Changing a minibinder against GreA, round by round

The target is the bacterial transcription elongation factor GreA.

Target sequence: MVKQVVLTKEGLEKLENELEELKSVKRKEVAEKIKVALSFGDLSENSEYDEAKNEQAIIEARIADIEVLLKNVRVLDESELSSENVHIGSKVELRVVNPETGSSRVVNYRMVGSNEADPVNGCISDESAVGKAILDHGIGDKVTVEVPAGVMEYEILAISK

Starting binder: PTEFQRLQEEVERGRRPSPEEIFLRLRDADREGREQVRFLYEAGELEEALRRVYRGPREEAREVYRLLEEDLRSQ

Co-folded model of the target and the binder:
């Protein structure tokens, strides 16, 4: 059974834009790279051809993945964006404590679906260890999360849209 | 911006850095960049972050992860 994927409106728009760019621009660019590589007539040691073919495979795989995802998407309504409990679309402020060292820090994340995850820019997946642990919790709740670095304690300080 | 953010922006614009380039740039980043790598590792997000900058075989991405993990633990 294919699980329905839940996205923010912003997340859907980004995926649709990526799909359009892949289909209308990148697919054509790599086809032209392959055409140019073939025009030299010697493929046995042509690293440009091999690289272009690898790029083509990556592009086609990404297109297929996005098309499957878009067939199973549900977009969050504005009424589902609430500040009372953490959900996909929430912005959350968390206190993270390492109980072994006593160190703590405050982080700001946005909860997104797994296909929108971008941890470097603060977007964490609802399927990640931290995301699963805080989902549906409210301000003041504390959860303990096992991550590869060890066990961490997370306290929800704020939830917004 | 951190070195990780620069790598991700480069990939979004179509660059495909090698696993070796990714490892060396992140290992040798300035203080802010190295702190971000440590933070991502401690949050359990480093492997996902690496997947966004390396689009090749998963085993190579996992090797970059292992090398970074080893570097972080040796400090």
């Amino acid at each position: 059974m294919v699980k329905q994927v839940v996205l923010t409106k912003e997340g859907l728009e980004k995926l649709e834009n990526e799909l359009e760019e892949l289909k209308s621009v990148k697919r054509k660019e790599v086809a032209e790279k392959i055409k140019v590589a073939l025009s030299f007539g010697d493929l046995s040691e042509n690293s440009e051809y091999d690289e272009a073919k690898n790029e083509q495979a990556i592009i086609e795989a990404r297109i297929a993945d996005i098309e499957v995802l878009l067939k199973n998407v549900r977009v969050l309504d504005e009424s589902e964006l609430s500040s009372e409990n953490v959900h996909i679309g929430s912005k959350v402020e968390l206190r993270v404590v390492n109980p072994e060292t006593g160190s703590s820090r405050v982080v700001n994340y946005r909860m997104v679906g797994s296909n929108e995850a971008d941890p470097v820019n603060g977007c964490i997946s609802d399927e990640s260890a931290v995301g699963k642990a805080i989902l549906d919790h409210g301000i003041g709740d504390k959860v303990t999360v096992e991550v590869p670095a060890g066990v961490m304690e997370y306290e929800i300080l704020a939830i917004s849209k | 911006p951190t070195e990780f953010q620069r790598l991700q922006e480069e990939v979004e614009r179509g660059r495909r850095p090698s696993p070796e380039e990714i490892f060396l740039r992140l290992r040798d980043a300035d203080r802010e960049g190295r702190e971000q790598v440590r933070f991502l590792y401690e949050a359990g997000e480093l492997e996902e972050a690496l997947r966004r900058v390396y689009r090749g075989p998963r085993e190579e991405a996992r090797e970059v992860y292992r090398l970074l993990e080893e570097d972080l633990r040796s400090q």

All structures and effects on binding described here come from calculation, with nothing measured in the lab.

Round 1. F4->Y is predicted to diminish binding. In the parent, which for now is the starting binder, F4 sits in helix 1 and packs against the target's loop residue V120. Tyrosine keeps the ring but adds a hydroxyl, which may be poorly accommodated near a nonpolar valine. The variant cannot be placed reliably on the target, so that remains an inference.

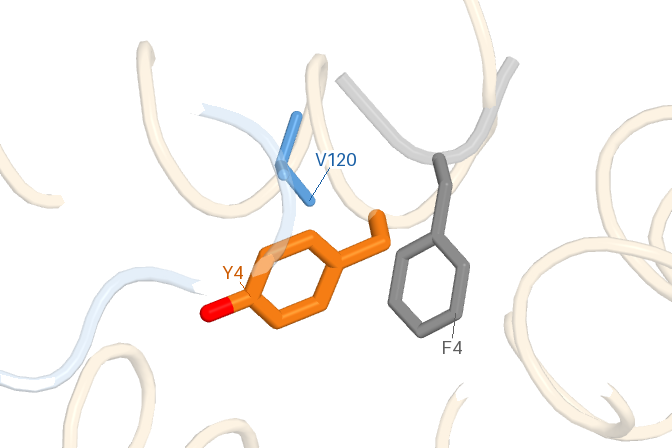
F4->Y beside target V120, with the old side chain in gray, the new one in orange and the target's residues in blue. These views use one predicted model apiece and draw its polar contacts as dashes; the description keeps to bonds found in a majority of the models.

Round 2. With Q8->V, predicted affinity falls. Q8, one turn further along the binder's helix 1, hydrogen-bonds to target D118. A valine side chain cannot make that bond, and its branching close to the backbone is also less favorable in a helix. Either could matter, though the variant has no dependable model to check against.

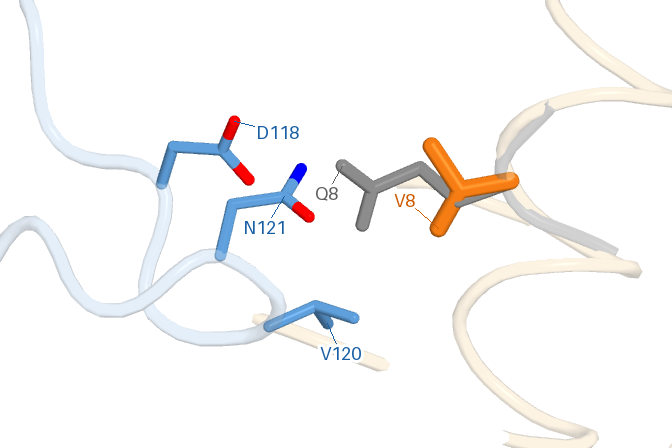
Q8->V with target D118, V120 and N121.

Round 3. G14->Q leaves predicted affinity about level. G14 lies in a binder loop and only grazes target K26, whereas the glutamine is long enough to pack against it. Contact with a flexible lysine is probably worth little, so an added contact need not mean a better design. The parent keeps its glycine.

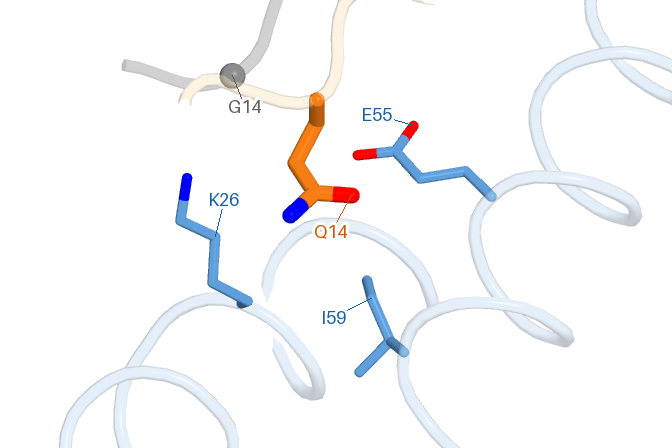
G14->Q with target K26, E55 and I59.

Round 4. The A43->K variant is expected to be a weaker binder. In helix 3 of the binder, A43 makes light contact with target Y109, V130, V147 and Y154. It is unclear how the lysine variant docks, but a long, charged side chain plausibly fits badly among these largely hydrophobic neighbors, where a methyl group asks for little room.

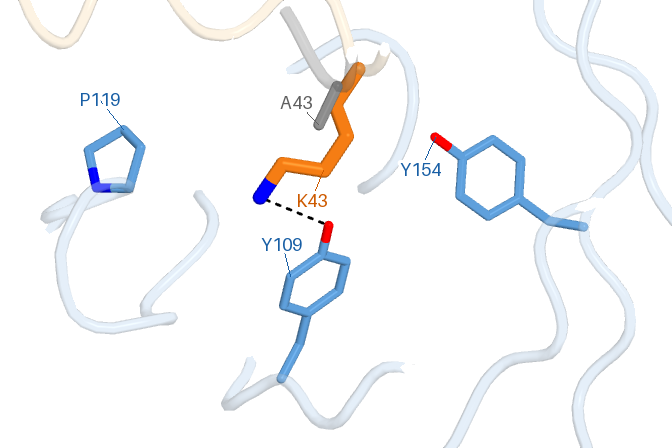
A43->K with target Y109, P119 and Y154.

Round 5. E42->F comes out about even with the parent by the score. E42, also in the binder's helix 3, rests against target A149 and M152. Phenylalanine might seem a natural partner for those nonpolar residues, but it brings no predicted gain and no trustworthy placement. The contacts do not explain the tie, and E42 stays.

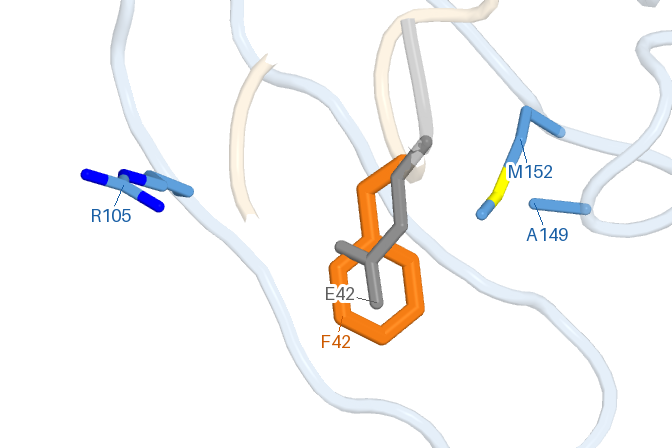
E42->F with target R105, A149 and M152.

Round 6. Predicted affinity falls with F4->L. Leucine is still hydrophobic, but it is smaller than phenylalanine and lacks the flat face. The variant's binding mode is uncertain. Taken with the tyrosine result, this suggests that packing on target V120 depends on both the shape and the nonpolar character of the binder's ring.

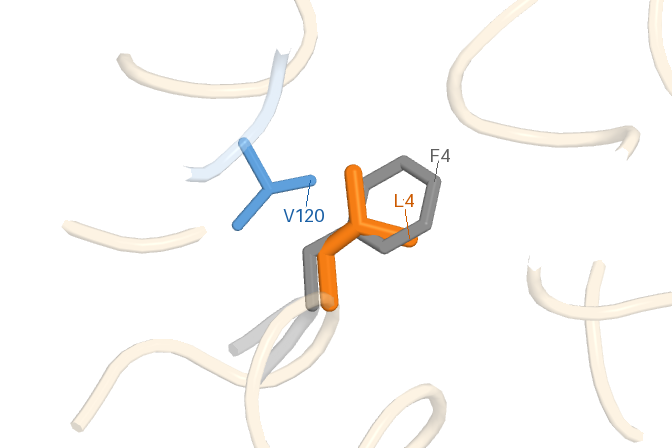
F4->L beside target V120.

Round 7. R52->Y is inferior by the score. From the binder's helix 4, R52 hydrogen-bonds to the backbone of target A117, packs on D118 and forms a salt bridge with it. Tyrosine has neither the positive charge nor the flexible reach of arginine. That is a likely cause, although no convincing complex emerges for the variant.

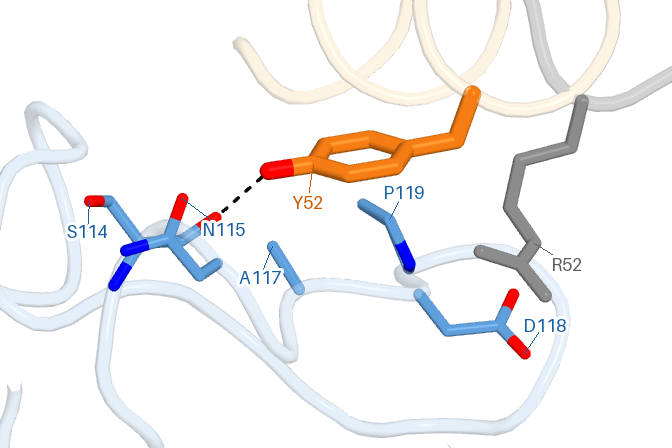
R52->Y with the target loop around A117, D118 and P119.

Round 8. Q5->E is predicted to diminish binding. In helix 1, the binder's Q5 lies against target V120 and hydrogen-bonds to N121. Glutamate is nearly the same shape, but it cannot donate a hydrogen bond, and it brings negative charge toward a loop that already carries D118. With the variant's position unresolved, these are only plausible explanations.

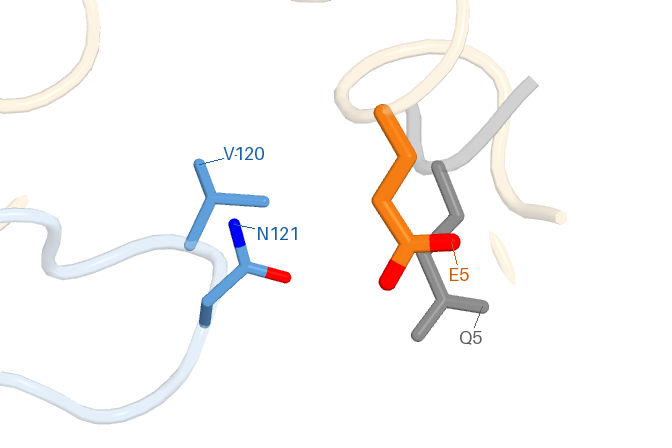
Q5->E with target V120 and N121.

Round 9. D28->N is predicted to boost binding, and the variant becomes the parent. Position 28 is in the binder's helix 2, and neither residue there makes a consistent contact with the target, so the contacts do not explain the gain. Removing a negative charge could act indirectly, through the binder's own fold or its overall charge.

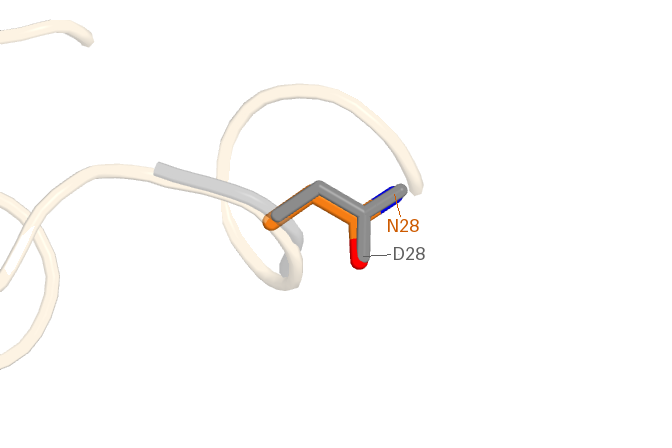
D28->N, with no target residue near enough to be drawn.

Round 10. R52->F, made on the new parent, is expected to give a weaker binder. In this parent R52 still hydrogen-bonds to the backbone of target A117, and it packs on that residue, but the salt bridge to D118 is no longer seen. Phenylalanine has no side-chain donor at all. The variant is not docked with any certainty, but the result suggests that the backbone bond matters even without the salt bridge.

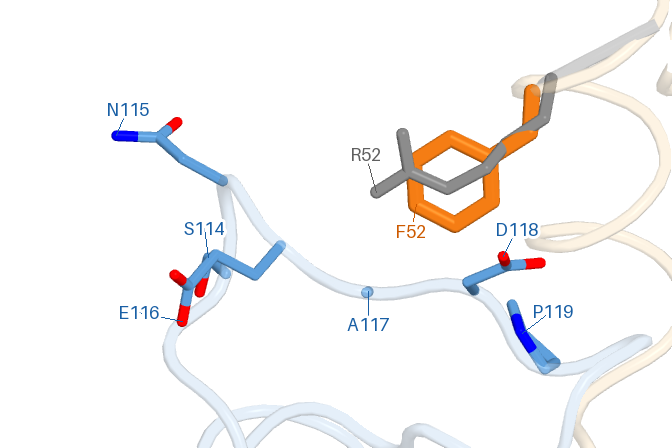
R52->F laid onto the parent's pose, with the target loop around A117, D118 and P119.

Round 11. R52->Y is tried again, now alongside N28, and predicted affinity falls sharply. Once more there is no reliable model of the complex. Tyrosine can donate a hydrogen bond, but its rigid ring probably cannot deliver it to the backbone of target A117 as arginine does. Neither aromatic residue stands in for the binder's R52.

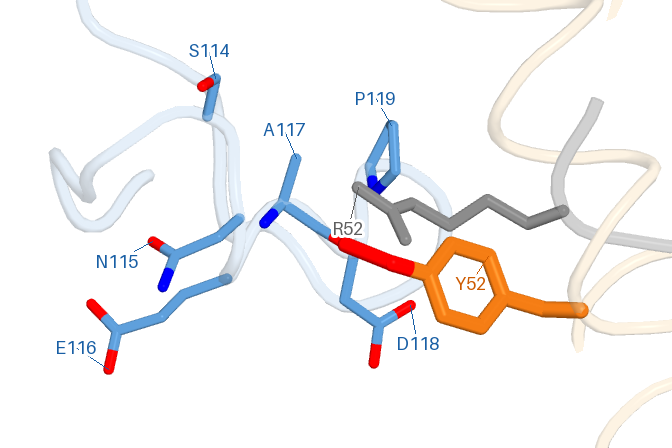
R52->Y with the target loop around E116, A117 and D118.

Round 12. F4->L on the N28 parent is inferior by the score. The binder's F4 still packs on target V120 in this parent, and the leucine variant again finds no well-defined position. The same outcome in two backgrounds supports the idea that hydrophobicity alone is not enough here.

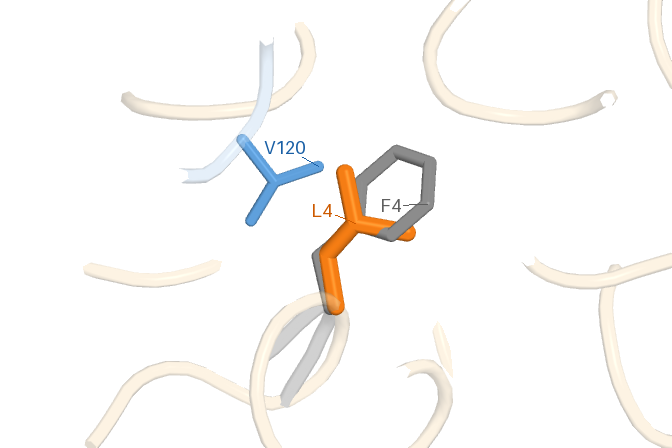
F4->L laid onto the parent's pose, beside target V120.

Round 13. Y41->L is predicted to diminish binding. The parent's Y41, in helix 3, lies against P148 and A149 in a second target loop. Aromatic rings often stack well on proline, and leucine presumably covers this surface less well. The variant's own contacts are too uncertain to confirm that.

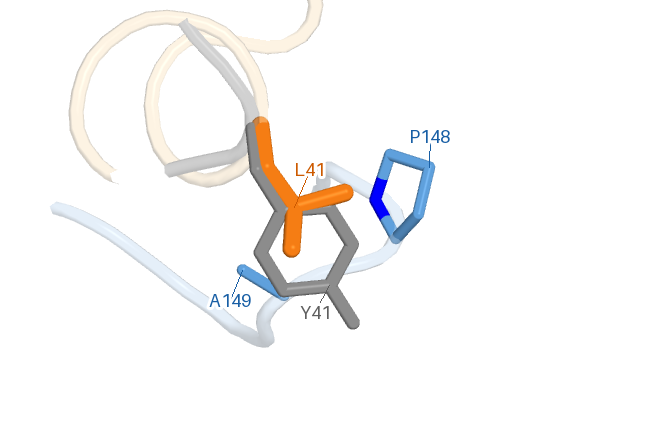
Y41->L laid onto the parent's pose, with target P148 and A149.

Round 14. With F39->E, predicted affinity rises sharply. F39, in the binder's helix 3, packs against the target's strand residues R105, V107 and Y109. The glutamate keeps the contact with V107 and hydrogen-bonds to Y109, while elsewhere the binder's Q8 gains packing on target V120. This patch seems to prefer a side chain that can pair with the tyrosine hydroxyl over a purely hydrophobic one. The nearby positive charge of R105 may also favor an acid, though E39 shows no salt bridge to it. E39 joins N28 in the parent.

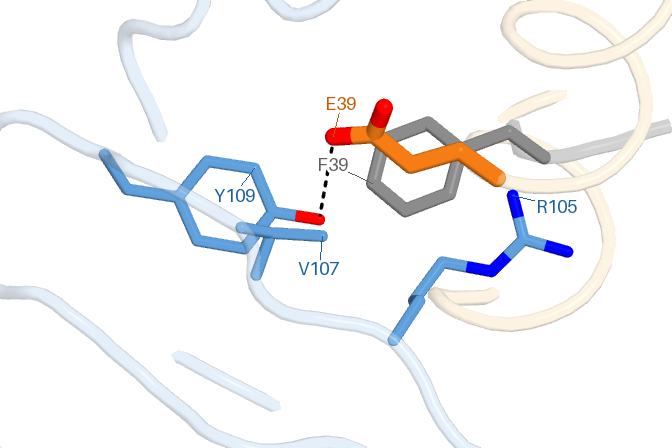
F39->E with target R105, V107 and Y109.

Round 15. F4->Y, repeated on the N28/E39 parent, is expected to make a much weaker binder. The parent's F4 still rests on target V120, and the tyrosine variant again lacks a credible docked structure. As in round 1, the likeliest reading is that this site has no good place for the extra hydroxyl.

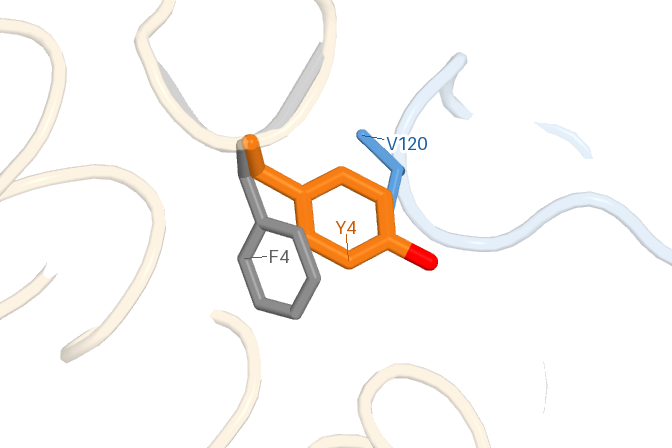
F4->Y laid onto the parent's pose, beside target V120.

Round 16. Q36->H is superior by the score. Q36, in the binder's helix 3, hydrogen-bonds to the backbone of target V120. Histidine preserves that bond and also packs against V120, and the binder's E39 picks up packing on target R105. The gain probably comes from a ring that supplies both a polar bond and a flat packing surface. This change is kept.

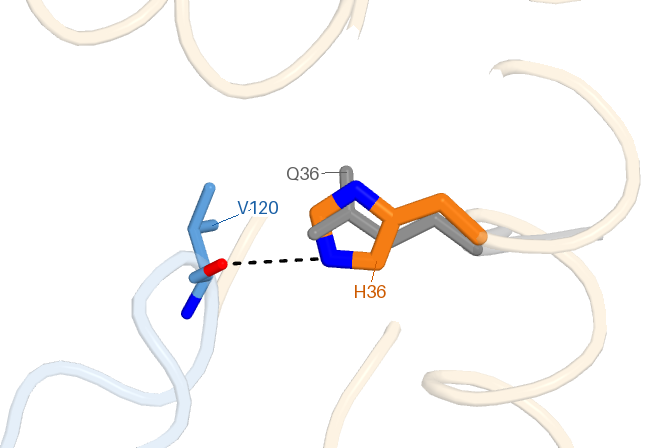
Q36->H beside target V120.

The best design overall is D28->N/F39->E/Q36->H. It is expected to be a much stronger binder than the starting design, and its interface is modelled with confidence.

Final binder: PTEFQRLQEEVERGRRPSPEEIFLRLRNADREGREHVRELYEAGELEEALRRVYRGPREEAREVYRLLEEDLRSQ

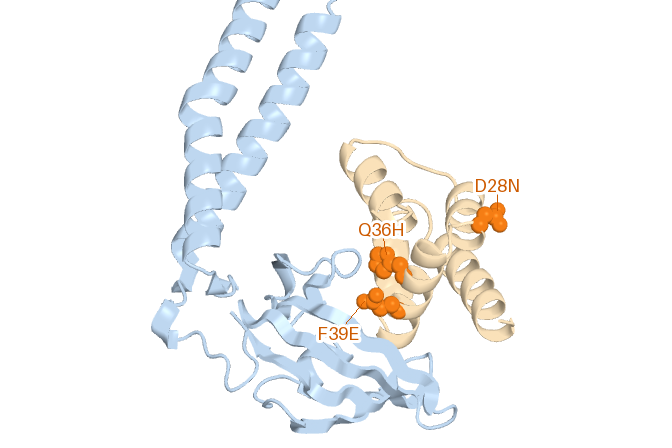
The whole final complex, with the target in pale blue, the binder in pale orange and the side chains that differ from the start as orange spheres.

For this target, the predictions favor a binder that surrounds the loop from A117 to N121 with both packing and hydrogen bonds. Target V120 is the center, contacted by the binder's F4, Q5, Q8, H36 and L40, while L40 and E45 lie against target P119. Position 4 does best with phenylalanine, and position 36 with a ring that can also bond to the V120 backbone. The binder's Q5, Q8 and R52 supply hydrogen bonds to target N121, D118 and the A117 backbone, respectively, so these positions appear to need long polar side chains able to donate one.

On the target's strands, the predictions favor glutamate at binder position 39, bonding to Y109 and packing on R105 and V107. Beside it, the binder's E42 forms a salt bridge with target R105, packs on M152 and makes a backbone hydrogen bond with Y154, although phenylalanine scored similarly there in an earlier parent. The binder's R38 also packs on R105 despite their like charges, and was never varied. Tyrosine is preferred to leucine at binder position 41, against target A149, and alanine to lysine at 43. Asparagine at 28 is favored without any steady contact to account for it.

The changes to avoid, going by the predictions, are tyrosine or leucine at binder position 4, glutamate at 5, valine at 8, leucine at 41, lysine at 43 and either tested aromatic at 52.